Design review of an antibody Fv against a PilZ domain-containing protein

The surface covered by this antibody Fv was a patch of strands and adjoining loops on a PilZ domain-containing protein from an uncultured Oscillibacter species. It offered a mixture of hydrophobic side chains, polar groups and exposed backbone. All structures and effects on binding described here were computed from predicted models of the interface, and none was measured.

Target sequence: MQMKERRKHSRITVNERAWIYHFEESASPSNLEDCLIVDISESGACIQCATCHQEGQPIAFTCQEIMENGLRPVVGVVMWSRRHAEGCWRHGIQFLGLSTQMLRRIQDQVIRAAGKGPGPDGK

Starting Fv: VH: QVQLKESGPGLVAPSQSLSITCTVSGFSLTSSIVHWVRQPPGKGLEWLGVIYSRGITQYNSALMSRVSISKDNSKSQVFLKMKSLQTDDTAMYYCARDPGYNLDDDSGMDYWGQGTSVTVSS VL: QAVVTQESALTTSPGETVTLTCRSSTGIDPELSYFNWVQEKPDHLFTGLIGGDSNRFPGVPARFSGSLIGDKAALTITGAQTEDEAIYFCALVYITYWVFGGGTKLTVL

Binder residues carry H: for the heavy chain or L: for the light chain, and target residues have no prefix. Numbering runs sequentially along each chain and follows no antibody scheme.

In the starting design, CDR-H2 lay against V77, Q94 and L96, and CDR-H3 reached S99 and T100. The light chain covered Y21, the loop after it, P58, R72 and P73. Each trial was built on the current lead, initially this design.

Trial 1 introduced L:G27Q/L:S33Q/L:Y94T, and the binder was predicted to bind far less avidly than the current lead. L:Y94 had rested on A27 and hydrogen-bonded to the E24 backbone, while the other two residues only grazed the target. The variant could not be placed reliably, so its contacts offered no explanation.

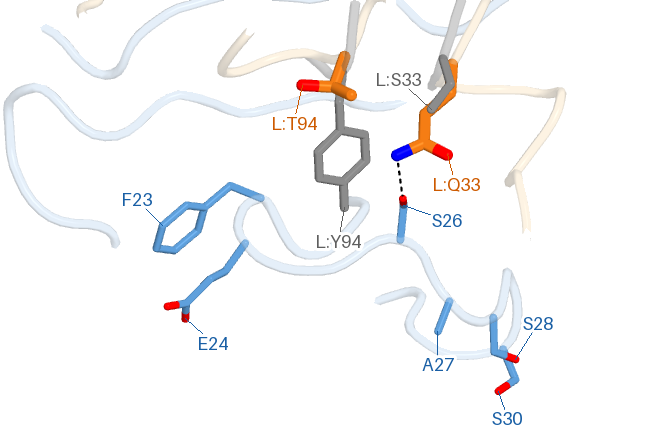
L:Y94T and L:S33Q near target F23, E24 and A27, with old side chains in gray, new ones in orange and target residues in blue. Dashes in these pictures mark polar contacts in a single prediction; some don't hold up in repeat predictions, and the text doesn't count them.

In trial 2, the computed affinity of H:G55S/L:L32Y/L:S33M declined sharply. L:L32 had packed against Y21 and P73, whereas the tyrosine left P73 for P29 and the A27 backbone. Neither other new residue made steady contact. L:E31 also lost P73, and L:D29 lost its hydrogen bonds to S30, suggesting that the bulkier CDR-L1 sat less well.

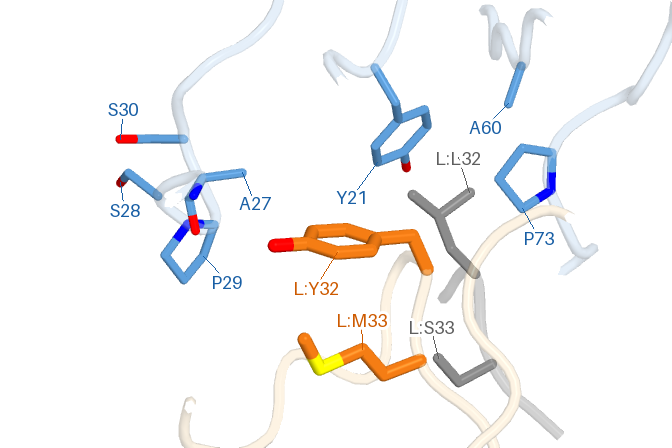
L:L32Y and L:S33M with target Y21, A27, P29 and P73.

The H:R54N/H:Q58M/L:T96I variant of trial 3 was modelled as a stronger binder and became the current lead. H:M58 packed against V77 and L:I96 against P58, where their polar predecessors had only brushed the surface. H:N54 gave up most of the arginine's contact with Q94. Better hydrophobic cover of the strands was a plausible cause, although no mutation was tested alone.

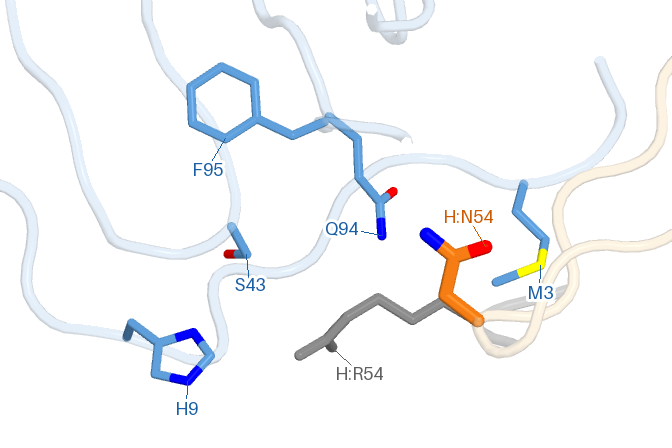
H:R54N beside target Q94 and F95.

With H:L103E/L:Y94T, the trial 4 binder was expected to bind about as avidly as the current lead and was not kept. H:L103 had leaned on R72, while the glutamate reached M102 and formed a salt bridge with R105. L:T94 retained almost none of the tyrosine's contact along the F23 to S28 loop. The pose shifted, and new heavy-chain contacts, including packing on G97, may have offset that loss.

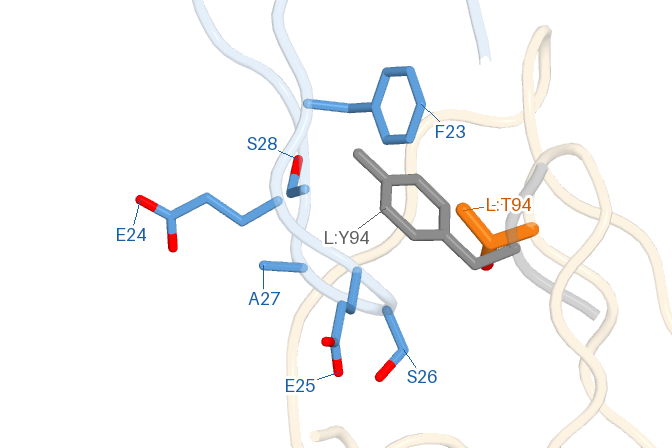
L:Y94T against the target loop from F23 to S28.

Trial 5 tested H:G55L/L:I28E/L:Y94L, whose affinity declined in silico. The leucine at L:94 kept neither the tyrosine's loop packing nor its hydrogen bond to the S28 backbone. H:L55 and L:E28 found no steady partners, and H:D104 stopped packing on S99. The loop contact was thus lost again, this time with apparently little to compensate.

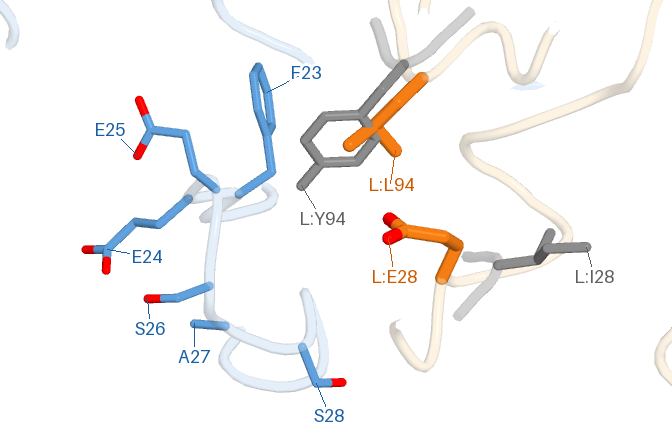
L:Y94L and L:I28E near target F23, E25, A27 and S28.

In trial 6, H:G100L/L:D29N was predicted to be little different from the current lead in binding. Neither glycine nor leucine at H:100 engaged the target steadily, and L:29 remained at the fringe as either acid or amide. H:L103 picked up a contact with G97, but the mutations were set aside.

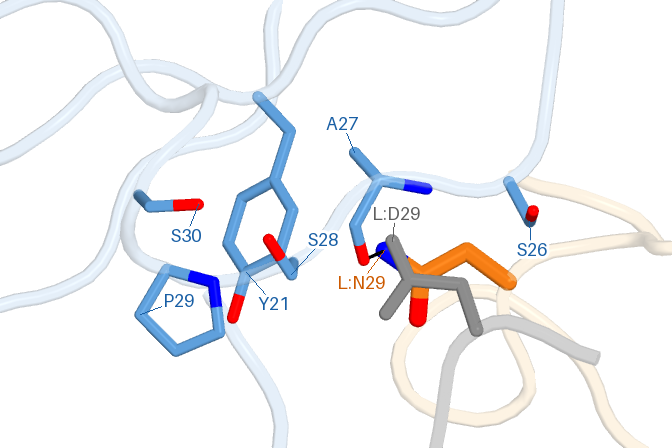
L:D29N with target Y21 and the stretch from S26 to S30.

Trial 7 combined H:G100L/L:D29N/L:D53T, giving a binder expected to hold the target about as avidly as the current lead. The threonine removed the salt bridge between L:D53 and R72. Since this mutation was the only difference from trial 6, that charge pair appeared dispensable, as solvent-exposed salt bridges often are.

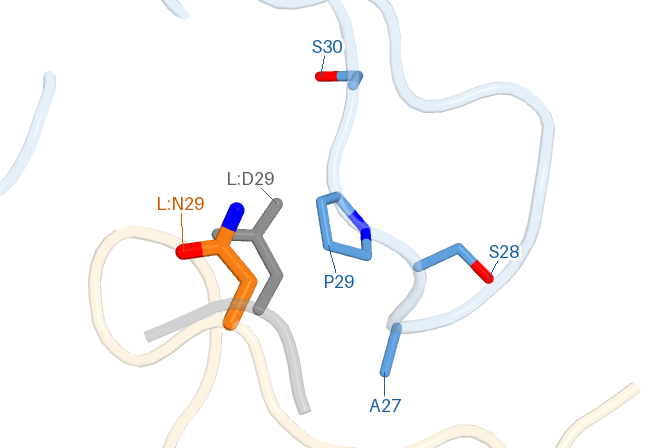
L:D29N beside target A27, S28, P29 and S30.

For H:N54F/H:D104S/L:T26Y in trial 8, computed affinity was on par with the current lead, which stayed in place. H:S104 lost the aspartate's packing on S99 and hydrogen bonds to T100. L:Y26 exchanged a hydrogen bond to the A27 backbone for one to the E25 backbone and lay against S26 and A27, while H:F54 merely skimmed Q94. Gains at one edge may have balanced losses at the other.

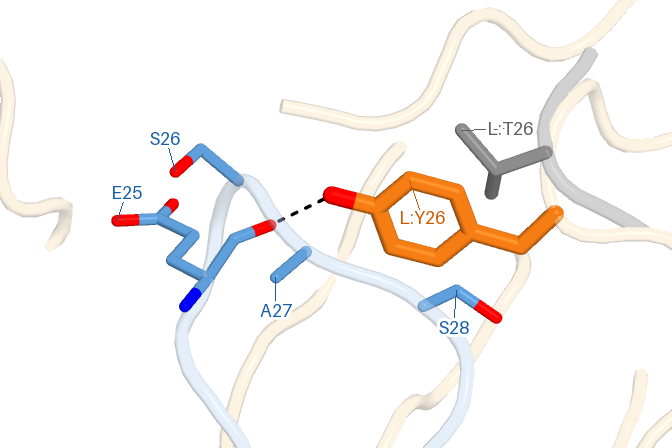
L:T26Y alongside target E25, S26 and A27.

The L:I28L/L:D29N variant of trial 9 was modelled as neither a stronger nor a weaker binder and was not adopted. L:N29 settled against Y21 and P29, where the aspartate had made only glancing loop contacts, and L:L28 lost a faint touch on A27. H:N102 gained a hydrogen bond to T100, to no evident benefit.

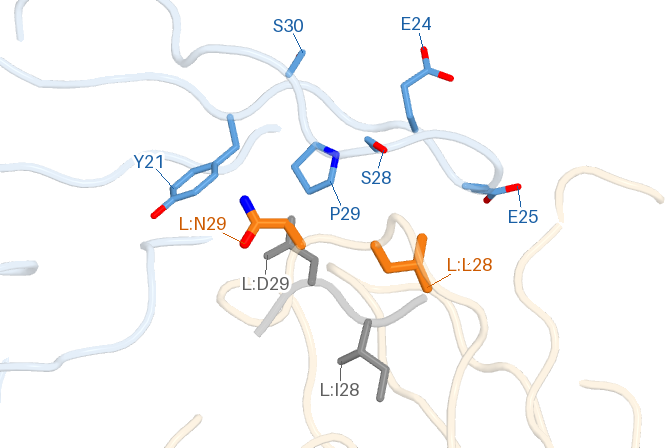
L:D29N and L:I28L near target Y21, E25 and P29.

Trial 10 brought in L:S33W/L:D53E/L:Y94L, and the binder was predicted to bind less avidly than the current lead. L:E53 preserved the salt bridge to R72, but L:W33 made no steady contact and L:L94 only grazed the loop that the tyrosine had covered. L:E31 also let go of Y21 and P73. Either loss of packing could have contributed.

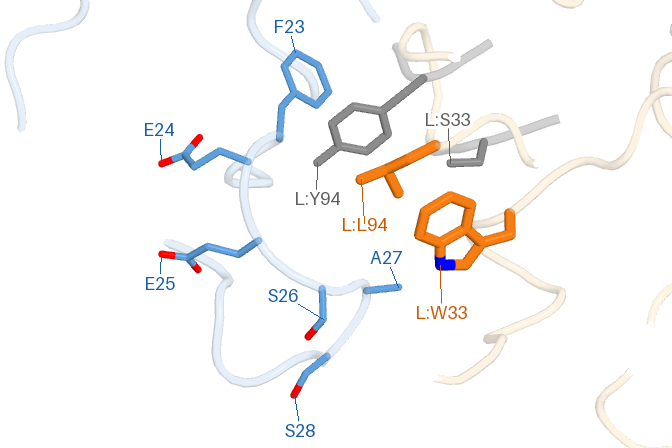
L:Y94L and L:S33W with target residues F23 through S28.

In trial 11, the in silico affinity of H:N102S/L:Y34A roughly matched that of the current lead, which was retained. H:N102 had scarcely reached G97, so the serine had little to lose. L:A34 surrendered most of the tyrosine's packing on R72, perhaps compensated by a new hydrogen bond between the L:P30 backbone and R72 and by L:I95 meeting V75.

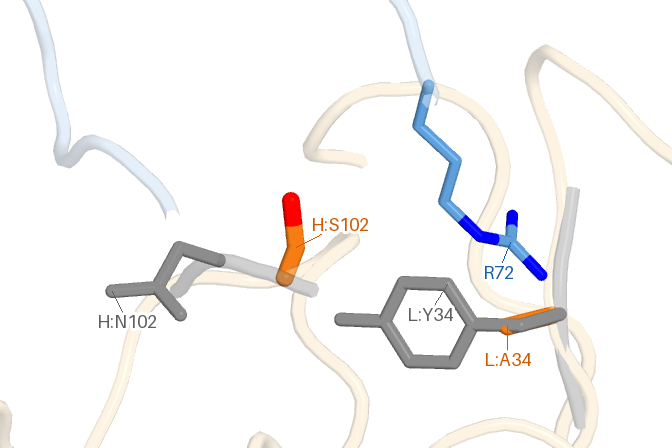
H:N102S and L:Y34A with target R72, the old binder laid onto the new pose.

The H:S53D/L:I28L/L:D29N variant of trial 12 was a stronger binder by prediction and became the current lead. Its light-chain pair had been neutral in trial 9, which pointed to H:S53D, at least in this combination. Yet neither serine nor aspartate there touched the target steadily, and L:L28 and L:N29 stayed peripheral. The pose shifted, bringing L:L32 against F23 and letting L:Y94 hydrogen-bond to its backbone, so the effect was presumably indirect.

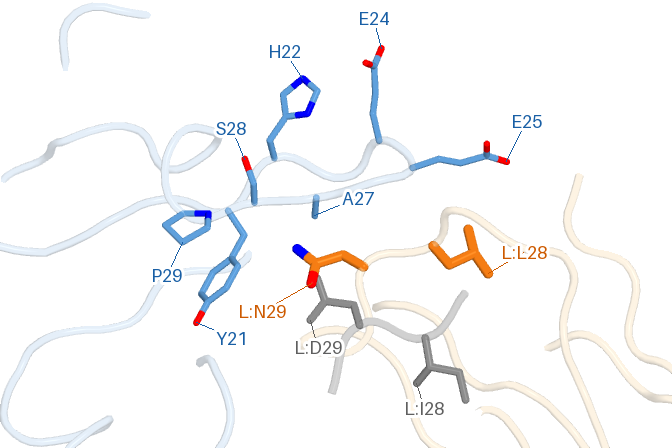
L:D29N and L:I28L among target Y21, H22, E24, E25 and A27.

Trial 13 added H:D98Q/H:G100L, and this binder was expected to bind more avidly, making it the current lead. H:L100 packed on G97 and S99, where glycine had hardly reached G97. H:Y101 gained a hydrogen bond to the L96 backbone, and H:N102 gained one to S99. H:98 had no steady contact before or after. Because H:G100L had brought no gain in trials 6 and 7, any benefit from it probably depended on the shifted pose or on H:D98Q.

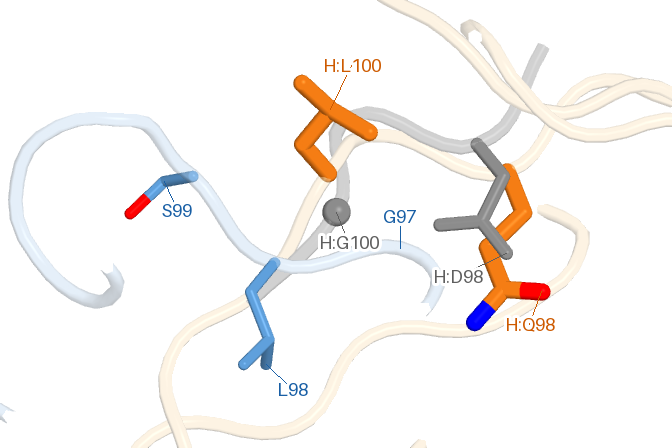
H:G100L and H:D98Q with target G97, L98 and S99.

In trial 14, the computed affinity of H:Y52V/H:Y101V/L:Y94F fell far below that of the current lead. H:Y101 had packed on G97 and L98, bonded to the L96 backbone and paired its own backbone with G97 and S99. Valine kept none of these interactions. H:V52 also largely lost the ring's packing on L96 and G97, whereas L:F94 still met F23. The two valines were therefore the likelier causes, though they could not be separated.

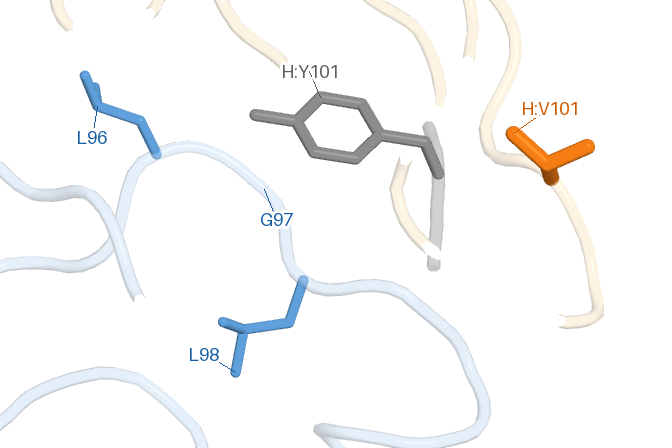
H:Y101V next to target L96, G97 and L98.

The H:I56M/L:L32D variant of trial 15 was modelled as a much weaker binder. H:M56 kept V77 and L96 but lost Q94, and L:D32 kept Y21 but lost P73. The pose shifted, and H:Y101 lost its L96 hydrogen bond and G97 packing. A charge on a hydrophobic patch, or a flexible chain in place of a branched one, may have unseated the Fv.

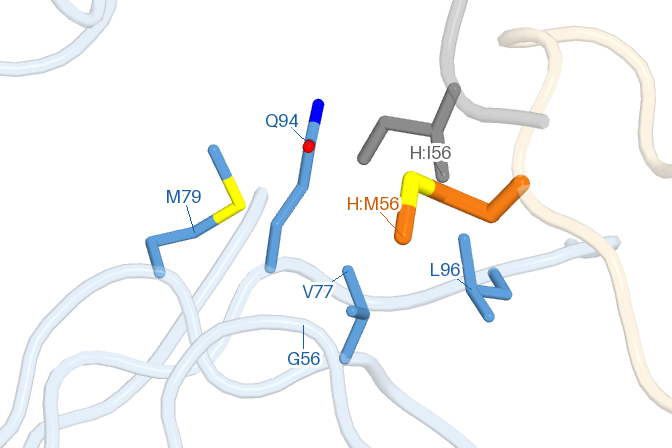
H:I56M with target V77, Q94 and L96.

With H:L100M/L:E31W/L:I96V, the trial 16 binder was predicted to bind about as avidly as the current lead and was not kept. H:M100 held G97 and S99 and added L98, while L:V96 still rested on P58. L:W31 lost the glutamate's hydrogen bond to Y21 but remained against Y21 and P73. Preserving the packing seemed to be enough at these positions.

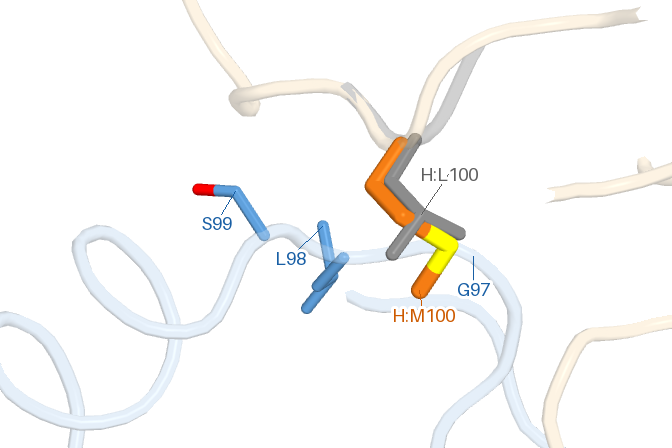
H:L100M beside target G97, L98 and S99.

The best design overall came from trial 13 and was predicted to bind far more strongly than the start, with a confidently modelled interface. It carried H:S53D/H:R54N/H:Q58M/H:D98Q/H:G100L and L:I28L/L:D29N/L:T96I.

Final Fv: VH: QVQLKESGPGLVAPSQSLSITCTVSGFSLTSSIVHWVRQPPGKGLEWLGVIYDNGITMYNSALMSRVSISKDNSKSQVFLKMKSLQTDDTAMYYCARQPLYNLDDDSGMDYWGQGTSVTVSS VL: QAVVTQESALTTSPGETVTLTCRSSTGLNPELSYFNWVQEKPDHLFTGLIGGDSNRFPGVPARFSGSLIGDKAALTITGAQTEDEAIYFCALVYIIYWVFGGGTKLTVL

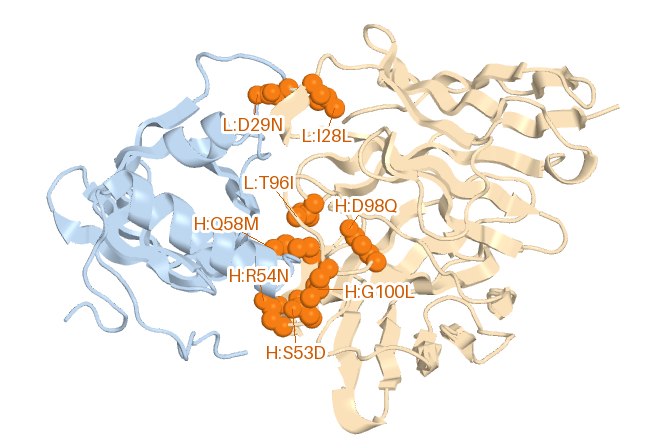
The final complex, with the target in pale blue, the binder in pale orange and side chains that differ from the start as orange spheres.

Taken together, the predictions favored a CDR-H3 lying closely along target L96 to S99. Leucine or methionine suited H:100, and tyrosine at H:101 combined packing with hydrogen bonds to the target backbone. In the final model, H:L103 sat among L71, V74, L98, M102 and I106, while the acidic H:D104 and H:D106 paired with R105 and R72, respectively. H:D53 and H:Q98 accompanied the gains without any steady contact.

On the strands, the predictions favored hydrophobic cover: an aromatic H:Y52 over L96 and neighboring G97, H:I56 and H:M58 over V77, and isoleucine or valine at L:96 against P58. The light chain did best with leucine at L:32 spanning Y21 and P73, and with tyrosine at L:94 beside F23. Changes at L:29, L:31, L:34 and L:53 could be tolerated. The changes to avoid were valine in place of the tyrosines at H:52 and H:101, methionine at H:56, tyrosine or aspartate at L:32, larger residues at L:33, and uncompensated loss of the L:94 ring. Each came bundled with other mutations, so these cautions remained inferences from the predictions.